# Fitting a minibinder to NAD(P)H-dependent oxidoreductase subunit E

How does a small helical protein grip a surface that mixes greasy side chains with histidines, charges and backbone groups? Covering hydrophobic patches pays, but burying a polar group without a partner costs energy. That was the problem posed by this site on NAD(P)H-dependent oxidoreductase subunit E from Niameybacter sp.

The target sequence, possibly one domain of the protein: MEVKVCVGSACYVKGSHEVIEELHEFIKMYHLEKQVVLKAAFCLGHCTEAVSVEIDGTVYGVPKEGVKDFFDQQIYRSVRPCK

The starting binder, 94 residues long: SKNRMRNIFEEFRDMVVMLMRNSGEELSKSQVKRFMYDTVDAVAMLDPEEADAARRIVDAGVAKLDRRVGSEMVSADQYESIFDDMLELIDQLN

Predicted structure:
Amino acid sequence: MEVKVCVGSACYVKGSHEVIEELHEFIKMYHLEKQVVLKAAFCLGHCTEAVSVEIDGTVYGVPKEGVKDFFDQQIYRSVRPCK
Amino acid sequence: SKNRMRNIFEEFRDMVVMLMRNSGEELSKSQVKRFMYDTVDAVAMLDPEEADAARRIVDAGVAKLDRRVGSEMVSADQYESIFDDMLELIDQLN
Repeated sequence: MEVKVCVGSACYVKGSHEVIEELHEFIKMYHLEKQVVLKAAFCLGHCTEAVSVEIDGTVYGVPKEGVKDFFDQQIYRSVRPCK
Repeated sequence: SKNRMRNIFEEFRDMVVMLMRNSGEELSKSQVKRFMYDTVDAVAMLDPEEADAARRIVDAGVAKLDRRVGSEMVSADQYESIFDDMLELIDQLN
């Protein structure tokens, strides 16, 4: 699973550094390093008030305070479907 | 404010280096230069009085990148080294 995080200046000012660090920490915490790959992306073509993150061609707006919810819903659920 | 500019450069270095190492991908020189000028744009947005200094620092960094990296592709270590040199230039201003 590839997770692409926008690293451009607009996303940086919205908190992309924090989003990337938290996603990295969650991936490590749940031992998903072999299943999830974080990648840098340039402009993803969406104007949002949050950090742009792309999974399988779908772009999400992830606020820096919403990383846990995003991880649970869009990353963990996809690689650990049992609830 | 020079501390803010330094922090922005540090975060651009750390963010991209971590992603390059996690993915195992190299970046082209043009992509690296884009990240370097995105750093200037971030300084201009967050600390506009330092924008001219940030541009001069990045221009120097781009010149070093072109001299030191003969290949089209830039490794994570090469990216990190160029940003470390730019941070050193910031420290000389302070």

On the target, the site included helical residues (Ser9, Tyr12, Val13, His17, Ile20, His24), a strand (Val37 to Ala40) and loops bearing Val7 and Phe42. The binder faced it mainly with its first two helices.

A script chose the substitutions, applying them to the best design so far, called the parent sequence. All structures and outcomes here are model predictions, untested by experiment.

## Tyrosine at 19

The first design put tyrosine in place of Leu19, which lay in binder helix 1 against target Ile20, Leu38, Lys39 and Ala40. Predicted binding went down sharply. No reliable complex emerged, suggesting that the space between the target's helix and strand could not accommodate a rigid, hydroxyl-tipped ring.

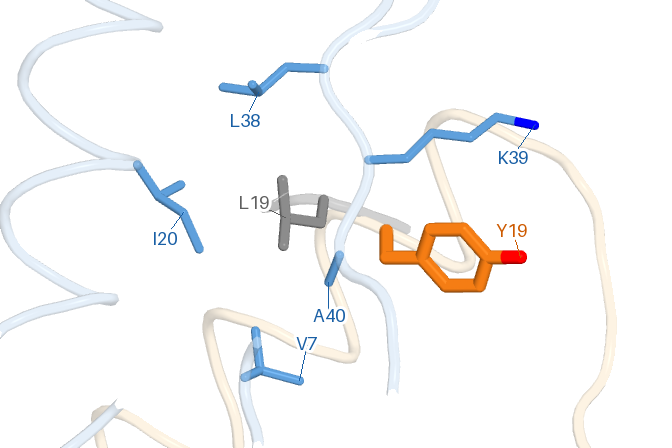
Tyrosine (orange) in place of Leu19 (gray), with target Val7, Ile20, Leu38, Lys39 and Ala40 in blue. Throughout, dashed lines are the polar contacts of just the one model drawn; the description keeps to bonds found in a majority of the models.

## Arginine at 19, tryptophan at 45

Next came arginine in place of Leu19 and tryptophan in place of Met45, a helix 2 residue touching target Ser9 and Val13. The parent sequence was predicted to be by far the better binder. The variant's placement was uncertain. Charge in a greasy niche or added bulk at 45 could have been responsible.

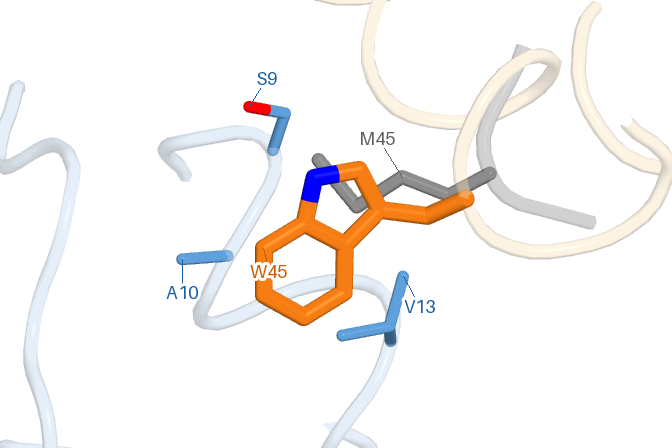
Tryptophan in place of Met45, beside target Ser9, Ala10 and Val13.

## Threonine at 15, leucines at 31 and 42

Threonine went in place of Met15, which spanned target Val7, His17 and Ile20 from helix 1. In helix 2, leucines replaced Gln31, against target Phe42, and Ala42, against target Tyr12. Modeling suggested that the binder lost affinity.

Both leucines kept those partners. Thr15 hydrogen-bonded to target His17 but no longer reached Val7, and neighboring packing thinned. New hydrogen bonds, including two from binder Asn22 and Asp38, apparently did not compensate.

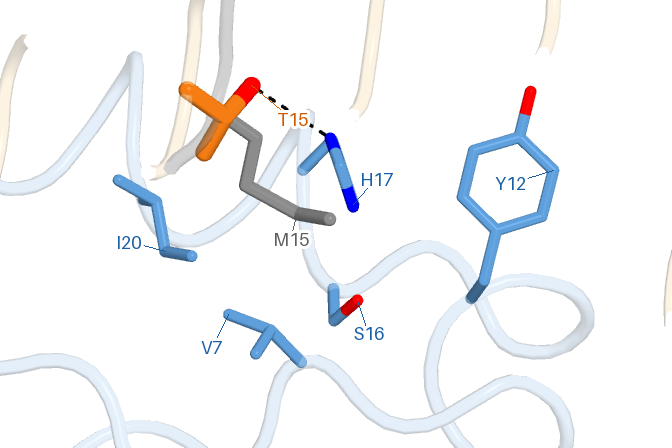
Threonine in place of Met15, with target Val7, His17 and Ile20.

## Tyrosine at 27

This design had tyrosine in place of Leu27, a binder loop residue with no consistent target contact. Its predicted affinity rose above that of the parent sequence, and it was carried forward. Tyr27 only grazed target Ala40, which hardly explained the gain, although in later models it rested on target Phe42, a natural partner for an aromatic ring.

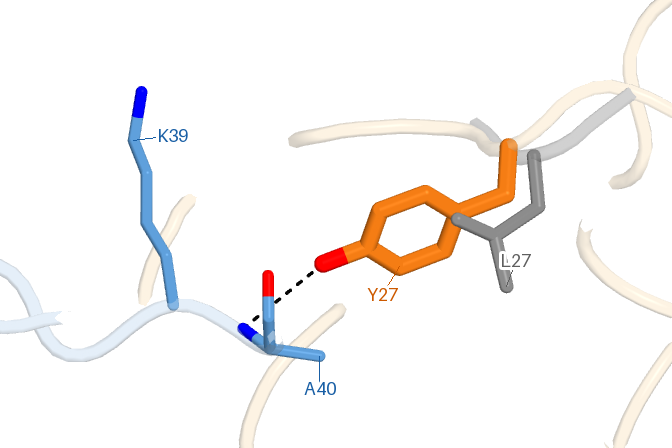
Tyrosine in place of Leu27, near target Lys39 and Ala40.

## Isoleucine at 15, serine at 38

Isoleucine went in place of Met15, which now also touched target Tyr12, and serine in place of Asp38, a helix 2 residue against target Gly8. Computed binding went down.

Ile15 met target His17, Ile20 and Glu21 but missed Val7 and Tyr12, while Ser38 only brushed the surface. A side chain branched near the backbone probably lacked methionine's reach.

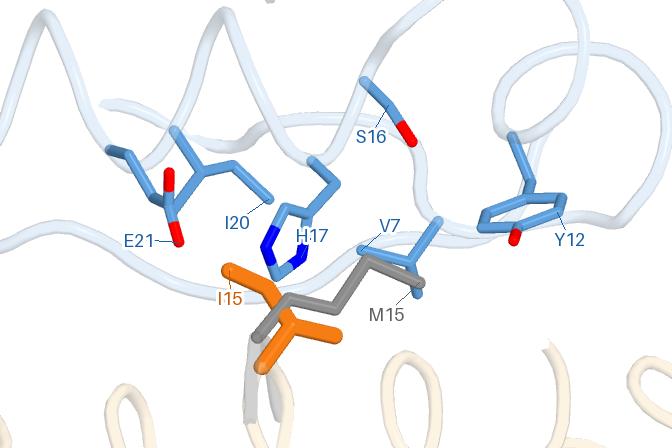
Isoleucine in place of Met15, among target Val7, Tyr12, His17, Ile20 and Glu21.

## Arginine at 12, serine at 38

Serine again replaced Asp38, this time with arginine in place of Phe12, which leaned from helix 1 onto target Tyr12. The pair was predicted to outperform the parent sequence, and both substitutions were kept.

Arg12 still lay against that tyrosine and added a hydrogen bond to the target's Val7 backbone. Binder Met15 gained contact with target Ser16, and binder Val16 with Val7. Arginine can combine packing with hydrogen bonding, which plausibly helped, but neither substitution was tested alone.

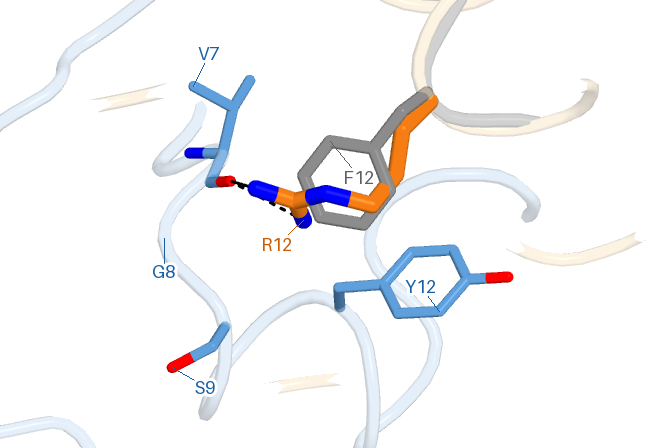
Arginine in place of Phe12, with target Val7, Gly8, Ser9 and Tyr12.

## Alanine at 7, arginine at 11, glutamate at 15

Helix 1 received alanine in place of Asn7, arginine in place of Glu11 and glutamate in place of Met15. Asn7 had skimmed target Tyr12, while Glu11 had hydrogen-bonded to it and touched His17. In the model, the binder lost much of its affinity.

Ala7 changed little, but Arg11 lacked the hydrogen bond, and Glu15 retained only target Ile20. Losing that bond and putting charge on a hydrophobic patch may both have hurt.

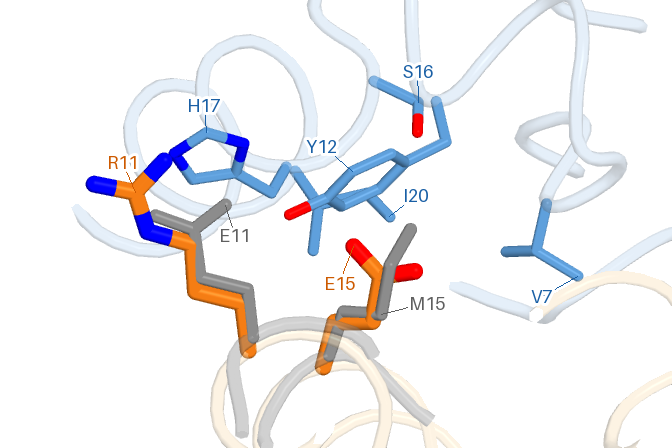
Glutamate in place of Met15 and arginine in place of Glu11, facing target Val7, Tyr12, His17 and Ile20.

## Lysine at 13

Lysine went in place of Arg13, a helix 1 residue with no lasting target contact. Predicted affinity stayed about level, and the parent sequence was retained. Lys13 also stayed clear of the target, so this exchange of positive side chains probably went unfelt at the interface.

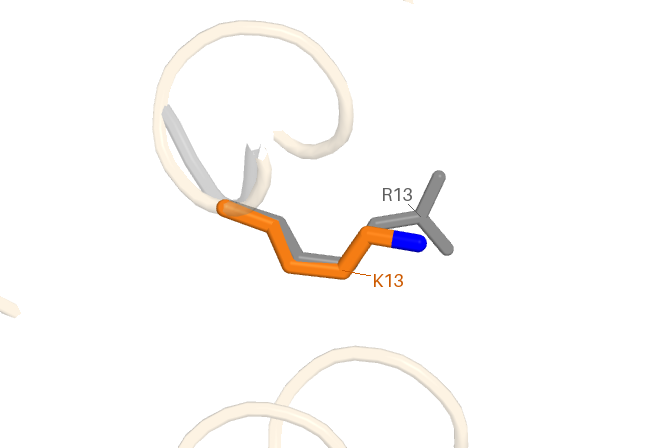
Lysine in place of Arg13, with no target residue close enough to show.

## Phenylalanine at 19, aspartate at 35, tryptophan at 42

This design had phenylalanine in place of Leu19, tryptophan in place of Ala42 and aspartate in place of Phe35, which covered target Val7 and Phe42 from helix 2. Predicted binding fell steeply, and the parent sequence stayed. The model found no convincing arrangement. Crowding at 19 or 42 and the loss of hydrophobic cover at 35 were all plausible causes.

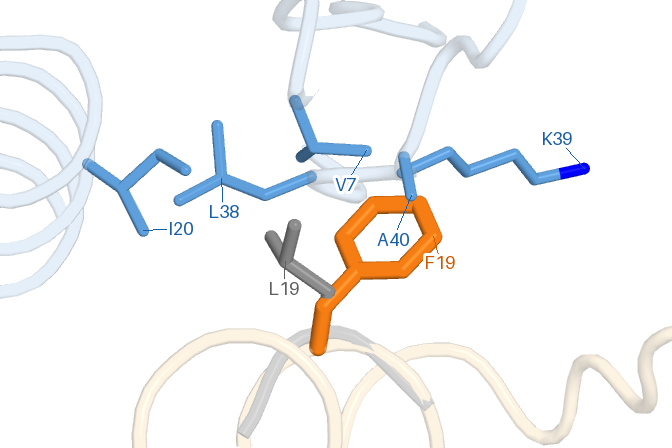
Phenylalanine in place of Leu19, overlaid on the parent's pose near target Ile20, Leu38, Lys39 and Ala40.

## Arginine at 42, tyrosine at 46

In helix 2, arginine went in place of Ala42, beside target Tyr12, and tyrosine in place of Leu46, which touched target Tyr12 and Val13. The parent sequence was expected to bind far better. The variant could not be placed reliably, perhaps because larger, more polar side chains crowded the target's tyrosine.

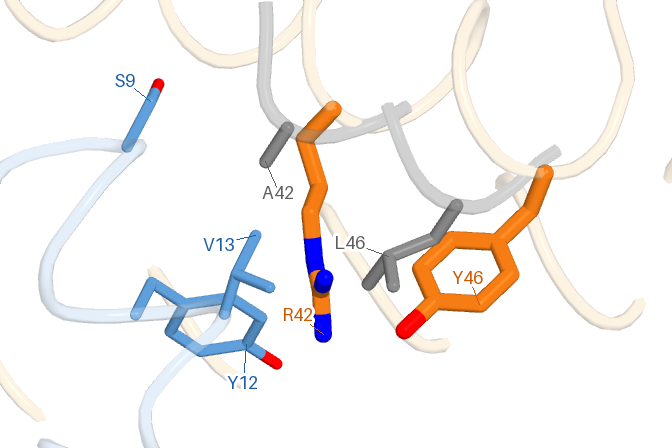
Arginine in place of Ala42 and tyrosine in place of Leu46, by target Ser9, Tyr12 and Val13.

## Lysine at 8

Next was lysine in place of Ile8, another helix 1 neighbor of target Tyr12. Modeling suggested that the binder roughly retained its affinity, and the substitution was not adopted. Lys8 still touched the ring, presumably through its hydrocarbon stem, although binder Leu46 lost that contact and Met15 left target Ser16.

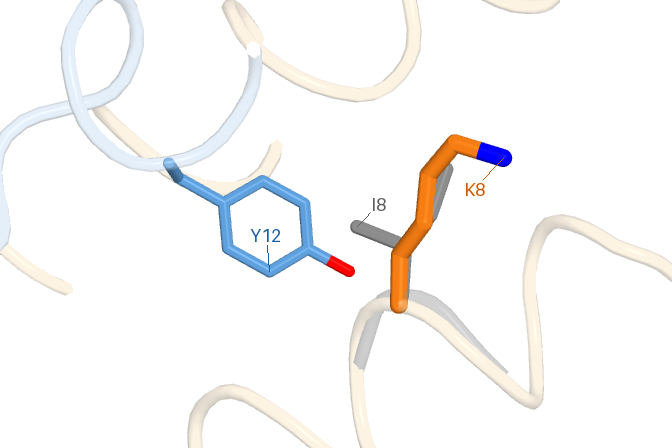
Lysine in place of Ile8, next to target Tyr12.

## Lysine at 19, proline at 38, glutamate at 41

Lysine went in place of Leu19, proline in place of Ser38 and glutamate in place of Asp41. The latter two positions, in helix 2, had lightly touched target Ser9. Predicted affinity sank far below that of the parent sequence, with no dependable complex to inspect. Lysine may have buried a charge near target Lys39, and proline may have distorted the helix.

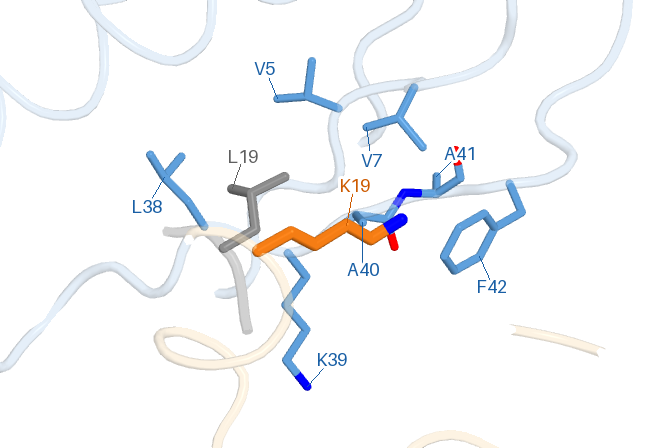
Lysine in place of Leu19, overlaid on the parent's pose near target Val7, Leu38, Lys39 and Ala40.

## Isoleucine at 22, lysine at 63, phenylalanine at 79

Isoleucine went in place of Asn22, which hydrogen-bonded from helix 1 to target His24. Away from the interface, lysine replaced Ala63 in helix 3 and phenylalanine replaced Tyr79 in helix 4. Computed binding went up, and this design became the parent sequence.

Ile22 lay against target His24, exchanging a hydrogen bond for nonpolar contact. Such packing can be worth more than a bond that competes with water. Lys63 and Phe79 made no steady target contact, but could have contributed through the binder's fold.

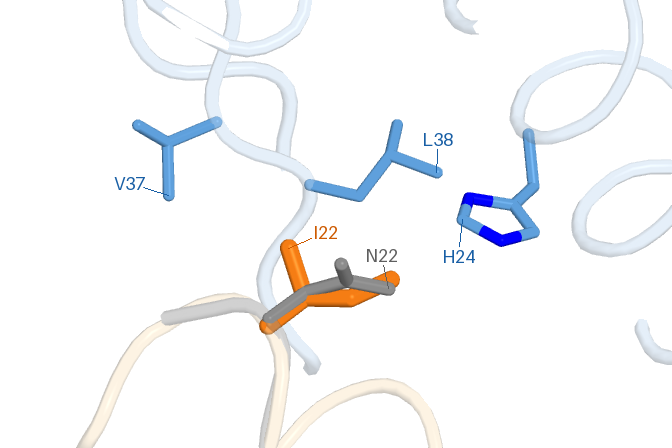
Isoleucine in place of Asn22, with target His24, Val37 and Leu38.

## Phenylalanine at 8, tyrosine at 12, leucine at 35

This design had phenylalanine in place of Ile8, tyrosine in place of Arg12 and leucine in place of Phe35. The first two had flanked target Tyr12, with Arg12 also bonded to the Val7 backbone, while Phe35 had covered target Val7 and Phe42. The parent sequence was predicted to be much the stronger binder.

Each new residue kept its predecessor's contacts, even the hydrogen bond. However, binder Ala42 and Leu46 lost target Tyr12, and binder Val16 lost Val7. The added rings may have displaced their neighbors.

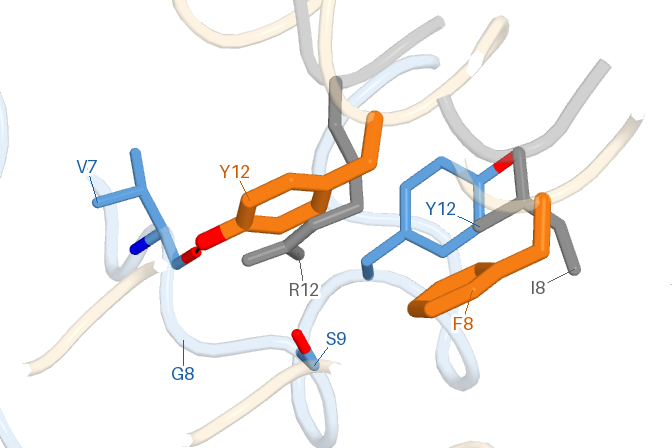
Tyrosine in place of Arg12 and phenylalanine in place of Ile8, near target Val7, Gly8, Ser9 and Tyr12.

## Lysine at 22

Lysine went in place of Ile22, the binder residue resting on target His24. Modeling pointed to a loss of affinity. Lys22 still touched the histidine, but binder Met15 lost contact with target Tyr12. As the only substitution, it suggested that a compact hydrophobic side chain suited this spot better than a flexible, charged one.

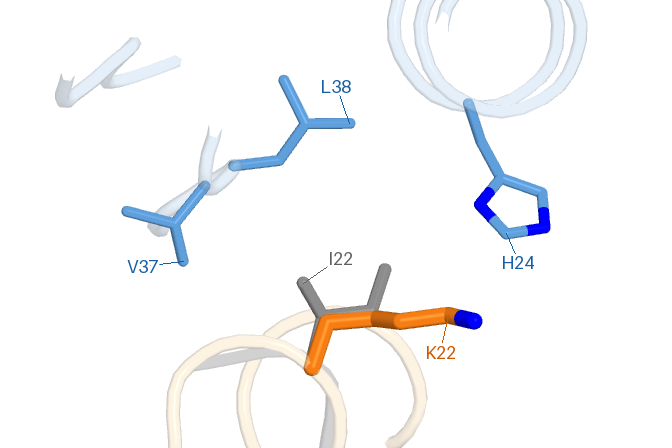
Lysine in place of Ile22, beside target His24, Val37 and Leu38.

## Glutamine at 18, isoleucine at 25, tryptophan at 27

Glutamine went in place of Met18, which touched target His24 from helix 1. In the binder's loop, isoleucine replaced Glu25, the salt-bridge partner of target Lys39, and tryptophan replaced Tyr27, against target Phe42. Expected affinity dropped below that of the parent sequence.

Trp27 covered both Ala40 and Phe42 on the target, and helix 2 gained contacts. But Gln18 made only glancing contact, and Ile25 touched Lys39 without pairing with its charge. Those losses may have outweighed the extra packing.

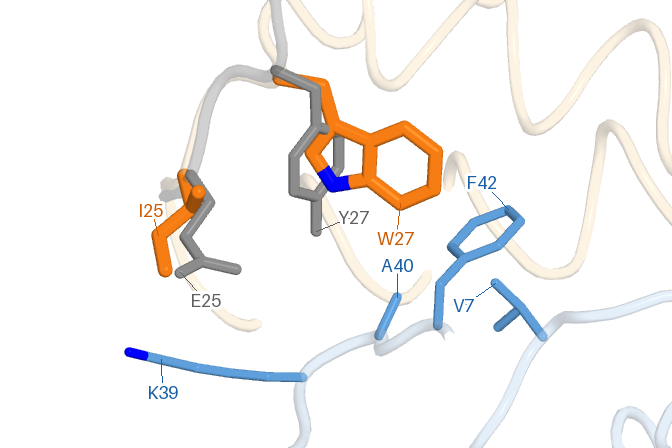
Tryptophan in place of Tyr27 and isoleucine in place of Glu25, with target Lys39, Ala40 and Phe42.

## Leucine at 12, glutamine at 19

Leucine went in place of Arg12, the partner of the target's Val7 backbone, and glutamine in place of Leu19, between the target's helix and strand. Predicted binding went down sharply, leaving no trustworthy pose. Leucine's side chain cannot hydrogen-bond, and glutamine brought an amide into greasy surroundings, so either could have been costly.

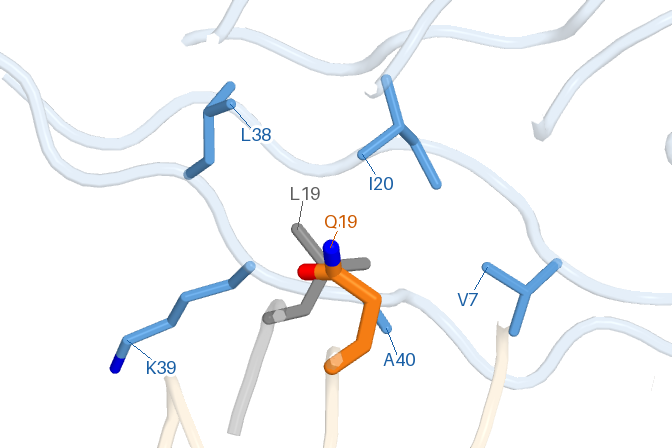
Glutamine in place of Leu19, near target Val7, Ile20, Leu38, Lys39 and Ala40.

## Tryptophan at 15

This design had tryptophan in place of Met15, which spanned target Val7, Tyr12, His17 and Ile20. The parent sequence was predicted to remain the better binder.

Trp15 kept His17 and Ile20 and reached Glu21, but gave up Val7 and Tyr12. Contacts shifted elsewhere too, with binder Tyr27 bonding to the target's Ala40 backbone and Ile22 leaving His24. Every replacement at 15 had missed target Val7, suggesting that methionine's slender, flexible shape mattered more than size.

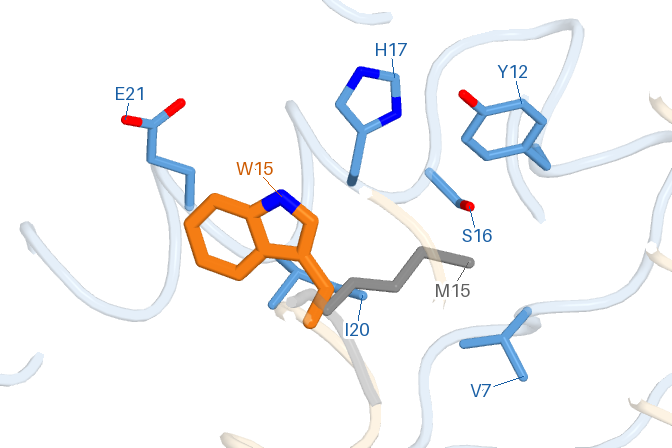
Tryptophan in place of Met15, among target Val7, Tyr12, His17, Ile20 and Glu21.

## Threonine at 22, arginine at 25

Threonine went in place of Ile22, against target His24, and arginine in place of Glu25, paired with target Lys39. Modeling suggested a large loss of affinity. Thr22 only skimmed target His24 and Leu38, while Arg25 set a positive charge beside Lys39. Repulsion and poorer packing likely both contributed.

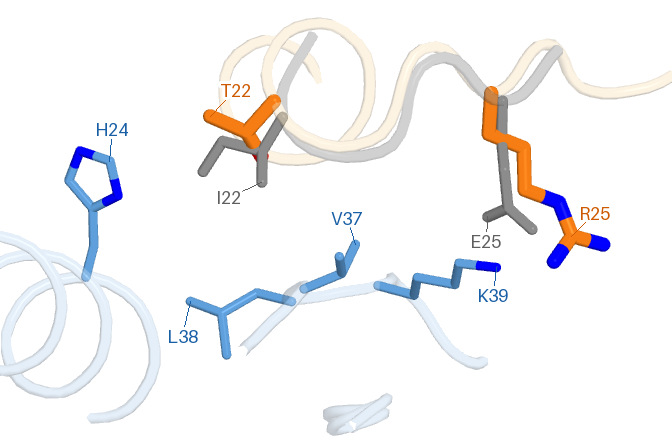
Threonine in place of Ile22 and arginine in place of Glu25, with target His24, Leu38 and Lys39.

## What this target wants from a binder

The best design carried Arg12, Ile22, Tyr27, Ser38, Lys63 and Phe79. It was predicted to bind far better than the starting binder, with a confidently modeled interface.

Its sequence: SKNRMRNIFEERRDMVVMLMRISGEEYSKSQVKRFMYSTVDAVAMLDPEEADAARRIVDAGVKKLDRRVGSEMVSADQFESIFDDMLELIDQLN

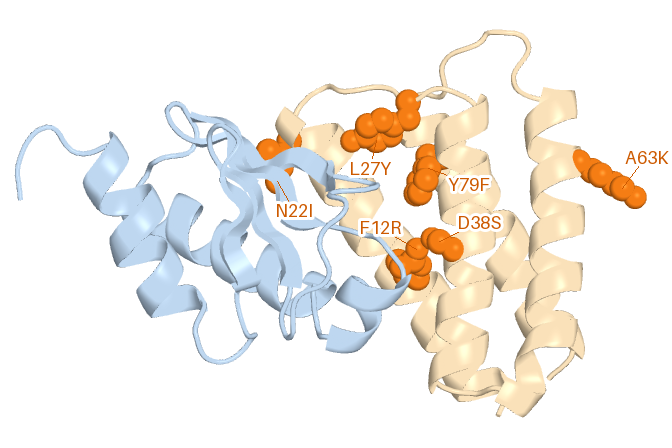
The final complex, with the target pale blue, the binder pale orange and side chains that differ from the start as orange spheres.

The predictions favored a closely fitted hydrophobic center on the binder: flexible Met15 spanning target Val7 and Ile20, Leu19 between the target's helix and strand, and Phe35 over target Val7 and Phe42. Around target Tyr12 and Val13, they favored keeping the binder's small Ala42 and nonpolar Met45 and Leu46. Toward the edges, they favored nonpolar Met18 and Ile22 against target His24, and aromatic Tyr27 by target Phe42.

Polar binder residues were favored where they had a partner: Glu11 with target Tyr12, Arg12 with the Val7 backbone and Glu25 with Lys39. Binder positions 8 and 13 tolerated lysine.

The predictions argued against aromatic or polar replacements at 19, shorter, charged or bulkier residues at 15, lysine at 22, crowding around target Tyr12 and positive charge facing target Lys39. The evidence was most direct at binder positions 15, 19, 22 and 27, where single substitutions shifted predicted binding; most other preferences were inferred from substitutions made together.